Engineer: The target is an HPF/RaiA family ribosome-associated protein from Actinomycetes.

Target sequence: MNQPVDADTVRLGGGFSDSDRPLIADTLSQLLSRIATSDRVWELELSVKDRESPGQRVTLEAWVGGKDRLVATSDEQDLRAALNDVGADLLRQFTKARDRRTPKANRRRRDSIRGG

Starting minibinder sequence: NLLGKKLTKQQLTDMINSAEYDAIEEAAEEGLDLDEVIIVAKSMKNIINNGAPSDIVNVSFLKKGVKKFSPKQQKVAKKLIEKILAQ

This is the structural model for those sequences.
Amino acid sequence: MNQPVDADTVRLGGGFSDSDRPLIADTLSQLLSRIATSDRVWELELSVKDRESPGQRVTLEAWVGGKDRLVATSDEQDLRAALNDVGADLLRQFTKARDRRTPKANRRRRDSIRGG
Amino acid sequence: NLLGKKLTKQQLTDMINSAEYDAIEEAAEEGLDLDEVIIVAKSMKNIINNGAPSDIVNVSFLKKGVKKFSPKQQKVAKKLIEKILAQ
């Protein structure tokens, strides 16, 4: 099994190389830190088609518990913006899935001081 | 953390990104529309990167720029700016 997900263990698909690791860390490390507390995410893969050309598309894929696959893509022309896009979109999808299983409203009800 | 603190465009862009991620995670608690958080964060970064006359910017410039947003989007932008200033 691969190590727990972090910026250094994101699997690089087509269009990215190890020389991109600083850029990936700058743009995706905050996503990774927020999902790292979940034992449900076990692999991330990042790829880009037509890098630095019209038709550039960045894809970020995550495999999560229950054999779920989350996919985020971005067509932003600026690569850094595209990476931020897929990071935010993946977090949105991850957060929606988490909230359906364990809504934060339910957790806040247990923490309410007025519950007594 | 002051409104007038000098930052590079990249520094403020990074702060906007961090605030965006916080807002996405906290959206249900704060009553935020996730799609609007993403859209507004992009628009705020556009203000900085394409609207600022130099590479040196501050949060005050960003606050002025978001006044052009719709009332709904200004509410989201206010939340994001609060998170930026808390960093």

Analyst: All structures and binding outcomes here are computed predictions, and none has been measured.

Engineer: In the binder's first helix, Ser18 hydrogen-bonds to target Gln30 and Arg34, Asp22 salt-bridges to that arginine, and Glu29 has no steady contact. Can I order S18D/D22L/E29S without losing binding?

Analyst: No, predicted binding drops sharply, with no reliable pose. Leucine cannot pair with target Arg34, which may contribute. The starting design remains the reference.

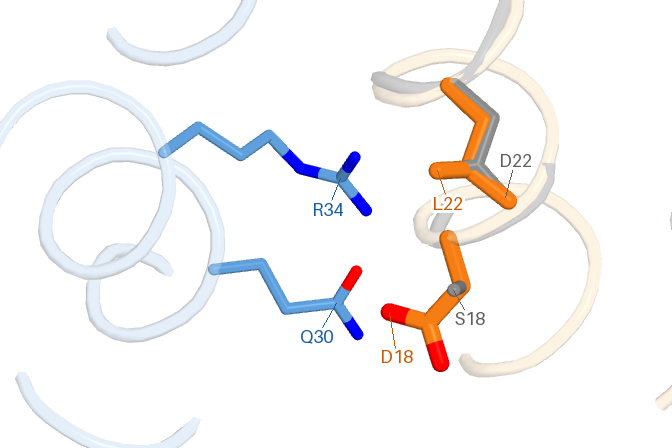
S18D and D22L overlaid on the reference pose near target Gln30 and Arg34, with old side chains gray, new ones orange and target residues blue. Only one of the repeated predictions is pictured each time, with dashes for its possible hydrogen bonds; the discussion ignores those that don't recur across predictions.

Engineer: Lys42, in the binder's second helix, salt-bridges to target Glu76 and Asp85. I'm worried S18L/D22A/K42L might wreck binding. Should I be?

Analyst: Yes, it is predicted to worsen greatly. No convincing complex forms, plausibly because three polar contact residues become nonpolar together.

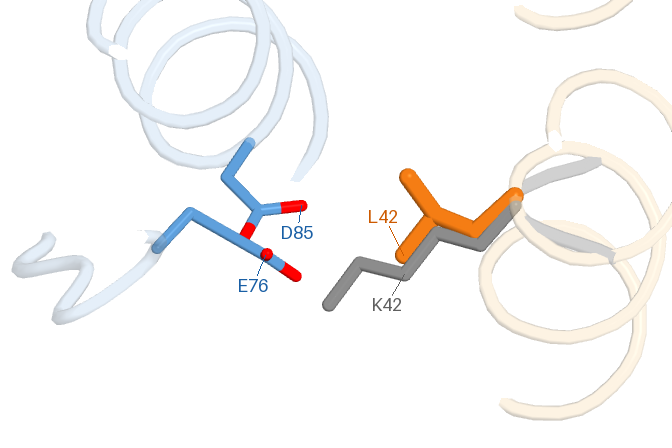
K42L overlaid on the reference pose near target Glu76 and Asp85.

Engineer: Categorise E29K, which reverses the charge of that unengaged binder glutamate.

Analyst: Affinity-neutral in the prediction. Lysine finds no steady partner either, which probably explains the tolerance. The reference stays.

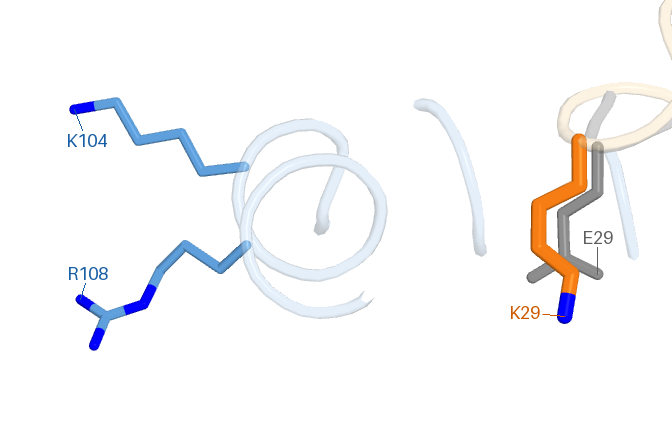
E29K near target Lys104 and Arg108.

Engineer: Binder Asp14 grazes target Gln30, while Glu25 packs against target Leu91 and salt-bridges to Arg34. Predict the effect of D14E/D22Y/E25D on complex formation.

Analyst: It is predicted to be strongly disfavoured, without a dependable pose. Of the two acids holding target Arg34, one disappears and the other shortens, perhaps beyond reach.

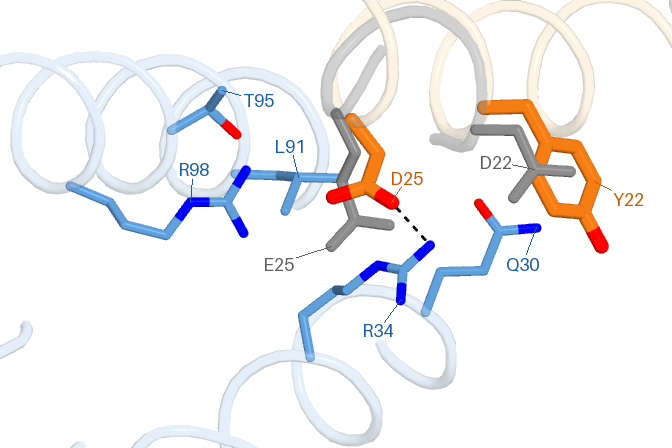
E25D and D22Y near target Arg34, Leu91 and Arg98.

Engineer: Binder Glu20 brushes target Ala88, and Leu34, in the second helix, rests against target Arg92 and Lys96. E20L/E29L/L34W: keep or toss?

Analyst: Toss; modelled binding worsens and the placement is uncertain. Tryptophan may be too bulky there, though it isn't tested alone.

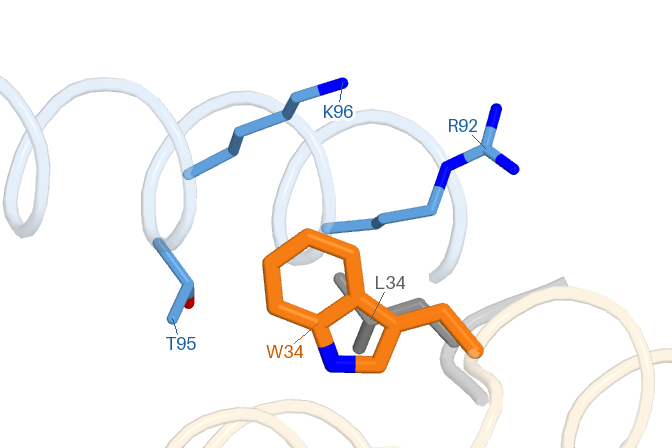
L34W near target Arg92, Thr95 and Lys96.

Engineer: In the binder's first helix, Ile16 has no steady contact and Asn17 hydrogen-bonds to target Asn84. Would I16V/N17W/K42A be worth keeping?

Analyst: No, predicted binding declines steeply, and no pose is trustworthy. Alanine gives up the lysine's salt bridges, and tryptophan may crowd a polar site.

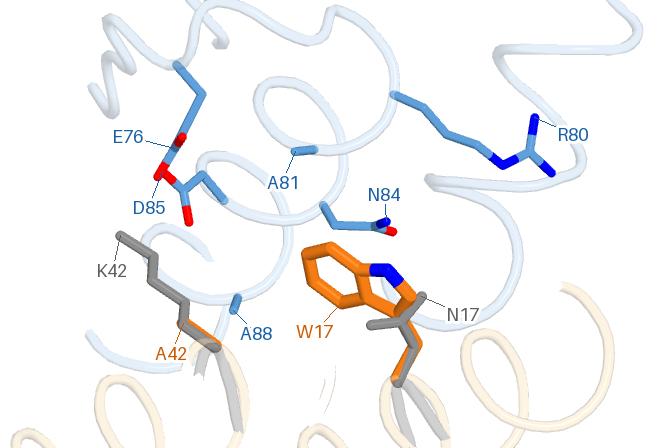
N17W and K42A overlaid on the reference pose near target Glu76, Asn84 and Asp85.

Engineer: Binder Tyr21 nestles among target Gln30, Leu31, Arg34, Gly87, Ala88 and Leu91, hydrogen-bonding to the Ala88 backbone. Can I safely order Y21F/E25I/E29L?

Analyst: No, binding likely falls a long way, with no settled pose. Phenylalanine keeps the ring but lacks the hydroxyl, and isoleucine cannot salt-bridge to target Arg34. Either loss could matter.

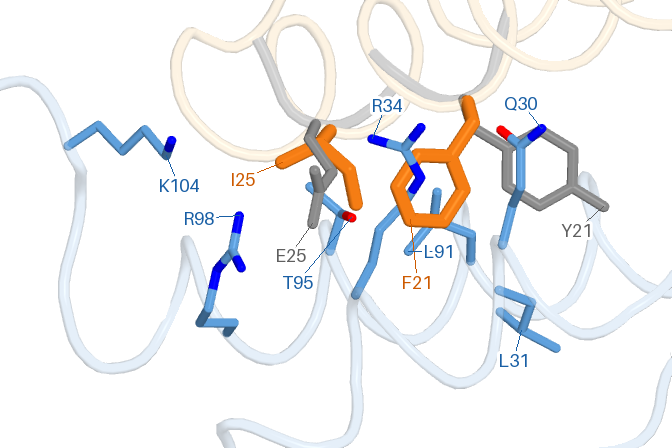
Y21F and E25I overlaid on the reference pose near target Leu31, Arg34 and Leu91.

Engineer: Should I worry about E29D, shortening the binder's free glutamate?

Analyst: No, it is predicted to leave binding about the same. Aspartate gains a salt bridge to target Arg109, but such a peripheral pair may be worth little. The reference stays.

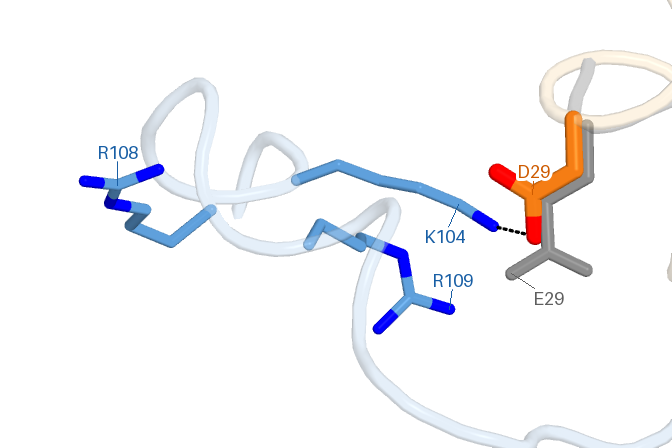
E29D near target Lys104, Arg108 and Arg109.

Engineer: Categorise N17Q/E20D/K42T, at the binder positions facing target Asn84, Ala88 and the Glu76/Asp85 pair.

Analyst: Strongly affinity-reducing in the model, with no credible pose. The first two substitutions preserve their chemistry, so I suspect the lost lysine charge, without proof.

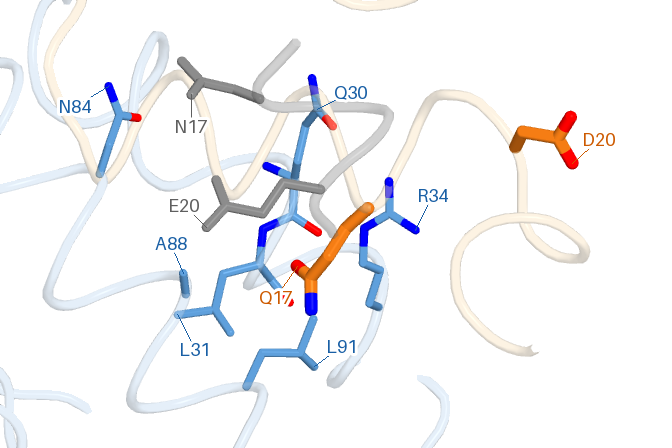
N17Q and E20D overlaid on the reference pose near target Gln30, Asn84 and Ala88.

Engineer: Binder Ile24 packs against target Ala88, Leu91 and Arg92, between Tyr21 and Glu25 in sequence. What does Y21K/I24T/E25H do to complex formation?

Analyst: It is predicted to be heavily disfavoured, and the binder finds no clear placement. The hydrophobic centre probably loses its packing, while lysine brings positive charge near target Arg34.

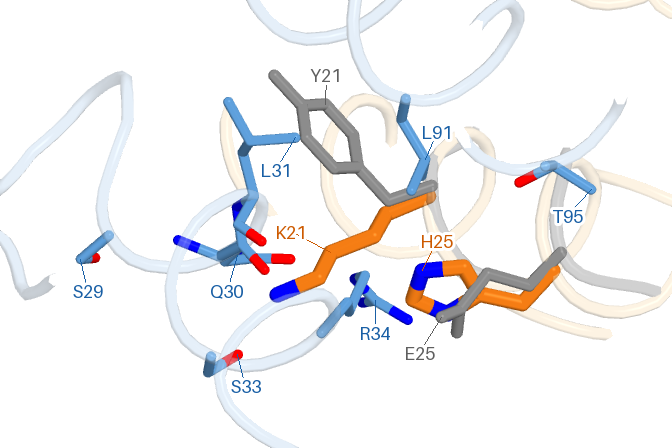
Y21K and E25H overlaid on the reference pose near target Leu31, Arg34 and Leu91.

Engineer: Asp35, in the binder's second helix, only skims target Arg92. N17H/S18G/D35T: keep or toss?

Analyst: Toss; computed binding worsens and the pose is unreliable. Glycine removes the serine hydroxyl and may loosen the helix, but the three effects can't be separated.

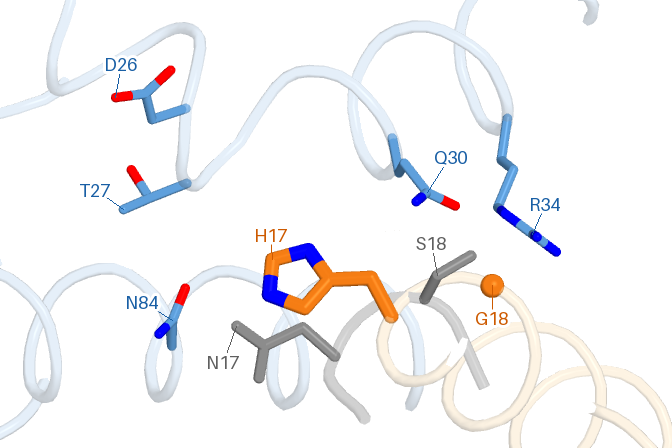
N17H and S18G near target Gln30, Arg34 and Asn84.

Engineer: Would N17Q alone, lengthening the binder amide that meets target Asn84, be worth keeping?

Analyst: Yes, predicted binding improves, making this the new reference. Gln17 still hydrogen-bonds to target Asn84 and also reaches Gln30 and the Thr27 backbone. Binder Asp14 and Ser18 gain backbone hydrogen bonds with target Gln30. The extra methylene apparently lets the amide span two target helices. This suggests that N17Q/E20D/K42T suffers from its other substitutions.

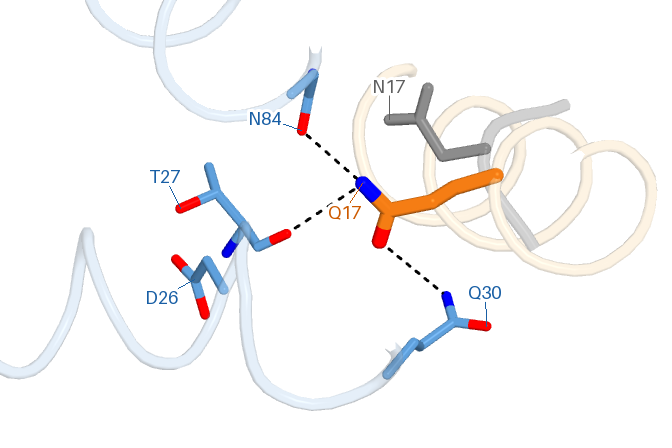
N17Q near target Thr27, Gln30 and Asn84.

Engineer: Binder Glu26, in the first helix, has no steady partner. Can I add E20K/E26S/K42Q without losing binding?

Analyst: No, expect a large drop, with no reliable pose. Glutamine is polar but neutral, so it probably cannot replace lysine between target Glu76 and Asp85.

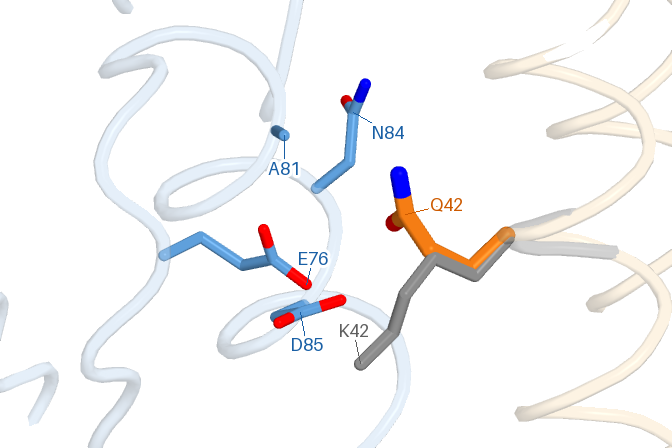
K42Q overlaid on the reference pose near target Glu76 and Asp85.

Engineer: Binder Asp14 now has that backbone bond with target Gln30, and Glu29 grazes target Lys104. Might D14M/D22E/E29D wreck binding?

Analyst: It is predicted to worsen, though a pose survives. Met14 only brushes target Asp26 and Gln30, and Glu22 loses the Arg34 salt bridge. Asp29 pairs with target Lys104, apparently without compensating. Side-chain length may matter at position 22, as well as charge.

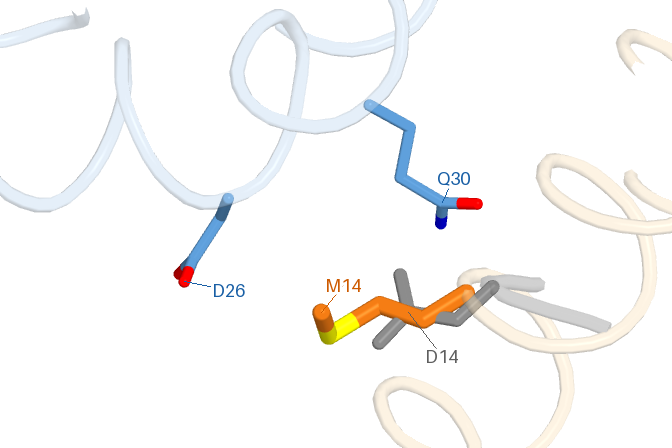
D14M near target Asp26 and Gln30.

Engineer: Gln10, in the binder's first helix, hydrogen-bonds to target Arg80, and Ile24 lies against target Ala88 and Leu91. Categorise Q10Y/D22Y/I24D.

Analyst: Markedly affinity-reducing by prediction, with no dependable pose. Aspartate at 24 would press a charge against a nonpolar patch, and target Arg34 again loses an acidic partner.

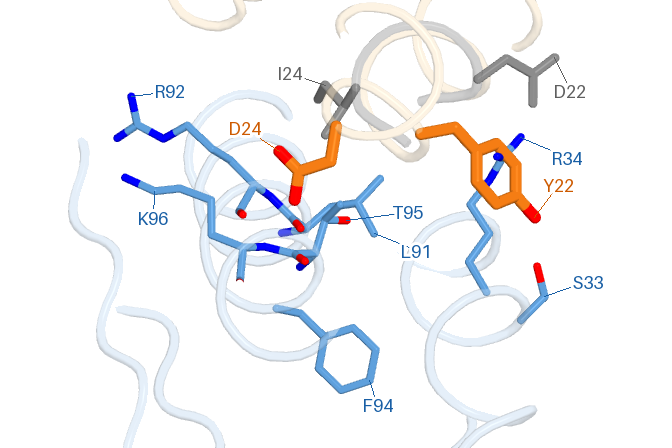
I24D and D22Y overlaid on the reference pose near target Arg34, Leu91 and Arg92.

Engineer: Predict the outcome of E20N/E29D/K42V, which changes two light binder contacts and the lysine facing target Glu76 and Asp85.

Analyst: Complex formation is predicted to be strongly disfavoured, without a convincing pose. E29D alone is neutral on the starting design, whereas every design replacing binder Lys42 fares very badly, albeit always alongside other substitutions.

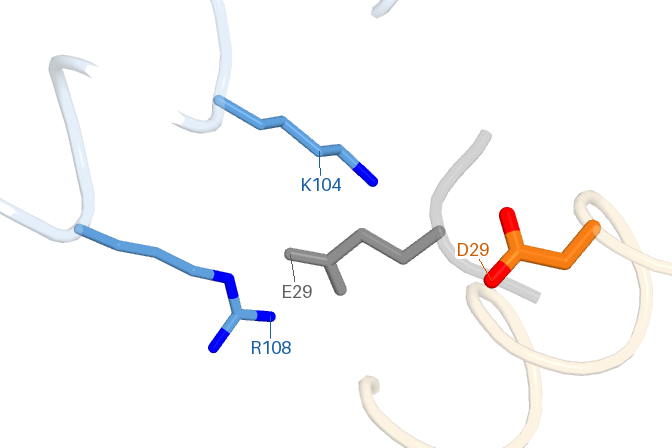
E29D overlaid on the reference pose near target Lys104 and Arg108.

Engineer: Binder Leu32 sits in the loop between the two helices, with no steady contact. Q10K/E20Q/L32E, also altering the contacts with target Arg80 and Ala88: keep or toss?

Analyst: Keep; modelled binding improves, and this becomes the reference. Lys10 salt-bridges to target Asp26, despite sitting near the like-charged Arg80. Gln20 packs against target Ala88 and Gln17 against Asn84, while Glu32 stays unengaged. Binder Asp14 and Ser18 lose their backbone hydrogen bonds to the target. The new ion pair and packing may outweigh that, but no single substitution can take the credit.

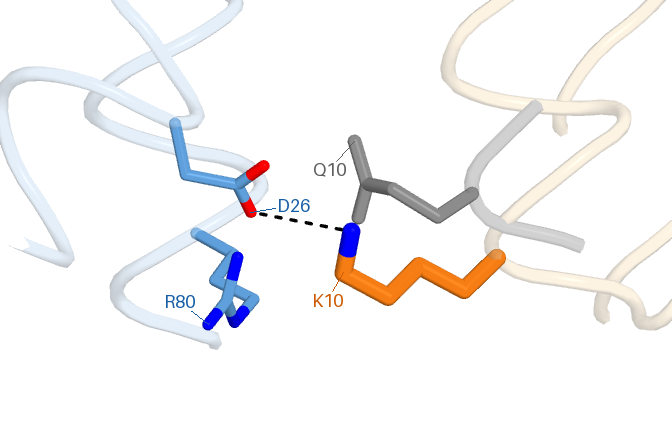
Q10K near target Asp26 and Arg80.

Engineer: Binder Gln17 now hydrogen-bonds to the backbone of target Asn84, Gln20 rests on Ala88, and Ala28, in the first helix, packs against target Thr95. Would Q17V/Q20Y/A28L be worth adopting?

Analyst: No, predicted binding declines severely, leaving no trustworthy pose. Valine cannot make the amide's hydrogen bond, and the two larger side chains may crowd the interface.

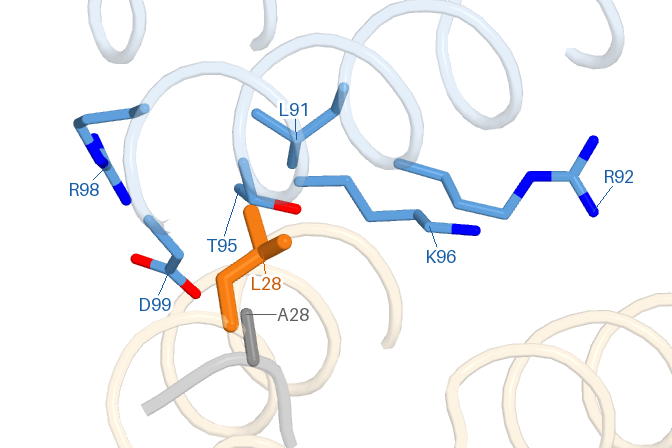
A28L overlaid on the reference pose near target Leu91, Thr95 and Asp99.

Engineer: Binder Glu29 now skims target Asp99, and Leu34 lies against target Arg92. Can I order A28G/E29K/L34Q without losing binding?

Analyst: Yes, binding is expected to improve, so all three carry forward. Gln34 keeps the packing on target Arg92 and adds a hydrogen bond to Thr95. Gly28 only grazes target Asp99, and Lys29 sits near the like-charged Arg98, neither of which explains a gain. The glutamine is the plausible contributor, though it isn't isolated.

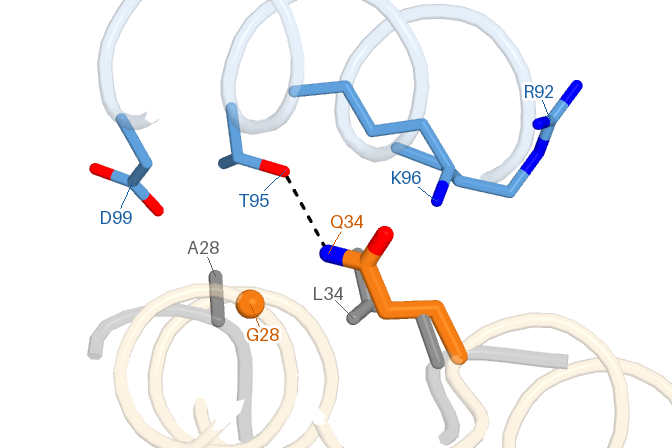
L34Q and A28G near target Arg92, Thr95 and Asp99.

Engineer: Which design is best overall?

Analyst: That one, carrying Q10K/N17Q/E20Q/A28G/E29K/L32E/L34Q. It has a confidently modelled interface and is predicted to bind far better than the start.

Final sequence: NLLGKKLTKKQLTDMIQSAQYDAIEEAGKEGEDQDEVIIVAKSMKNIINNGAPSDIVNVSFLKKGVKKFSPKQQKVAKKLIEKILAQ

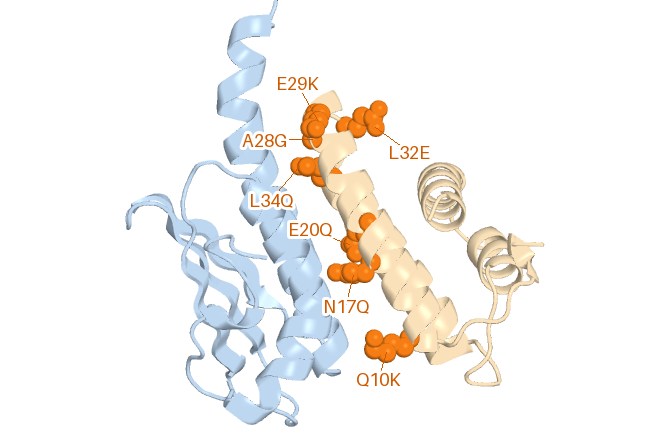
The final complex, with the target pale blue, the binder pale orange and the side chains that differ from the start as orange spheres.

Engineer: So what does this target want from a binder?

Analyst: The predictions favour a hydrophobic centre with matched charges around it. Binder Tyr21, Ile24 and Ile38 cover the target patch around Ala88, Leu91 and Arg92. Binder Asp22 and Glu25 pair with target Arg34, with Glu25 also reaching Arg98. Binder Lys42 bridges target Glu76 and Asp85, and Asp35 meets target Arg92.

At the edges, they favour polar side chains: Ser18 for target Gln30, and glutamines at 17, 20 and 34 for target Asn84, Ala88 and Thr95, plus Lys10 for target Asp26. Only Gln17 shows its benefit in isolation. Binder position 29 tolerates either charge.

The predictions argue against removing the charges at binder positions 22, 25 and 42, making 21 or 24 charged, or putting bulky residues at 17, 28 or 34. Those warnings all come from combined substitutions, so each is less certain individually.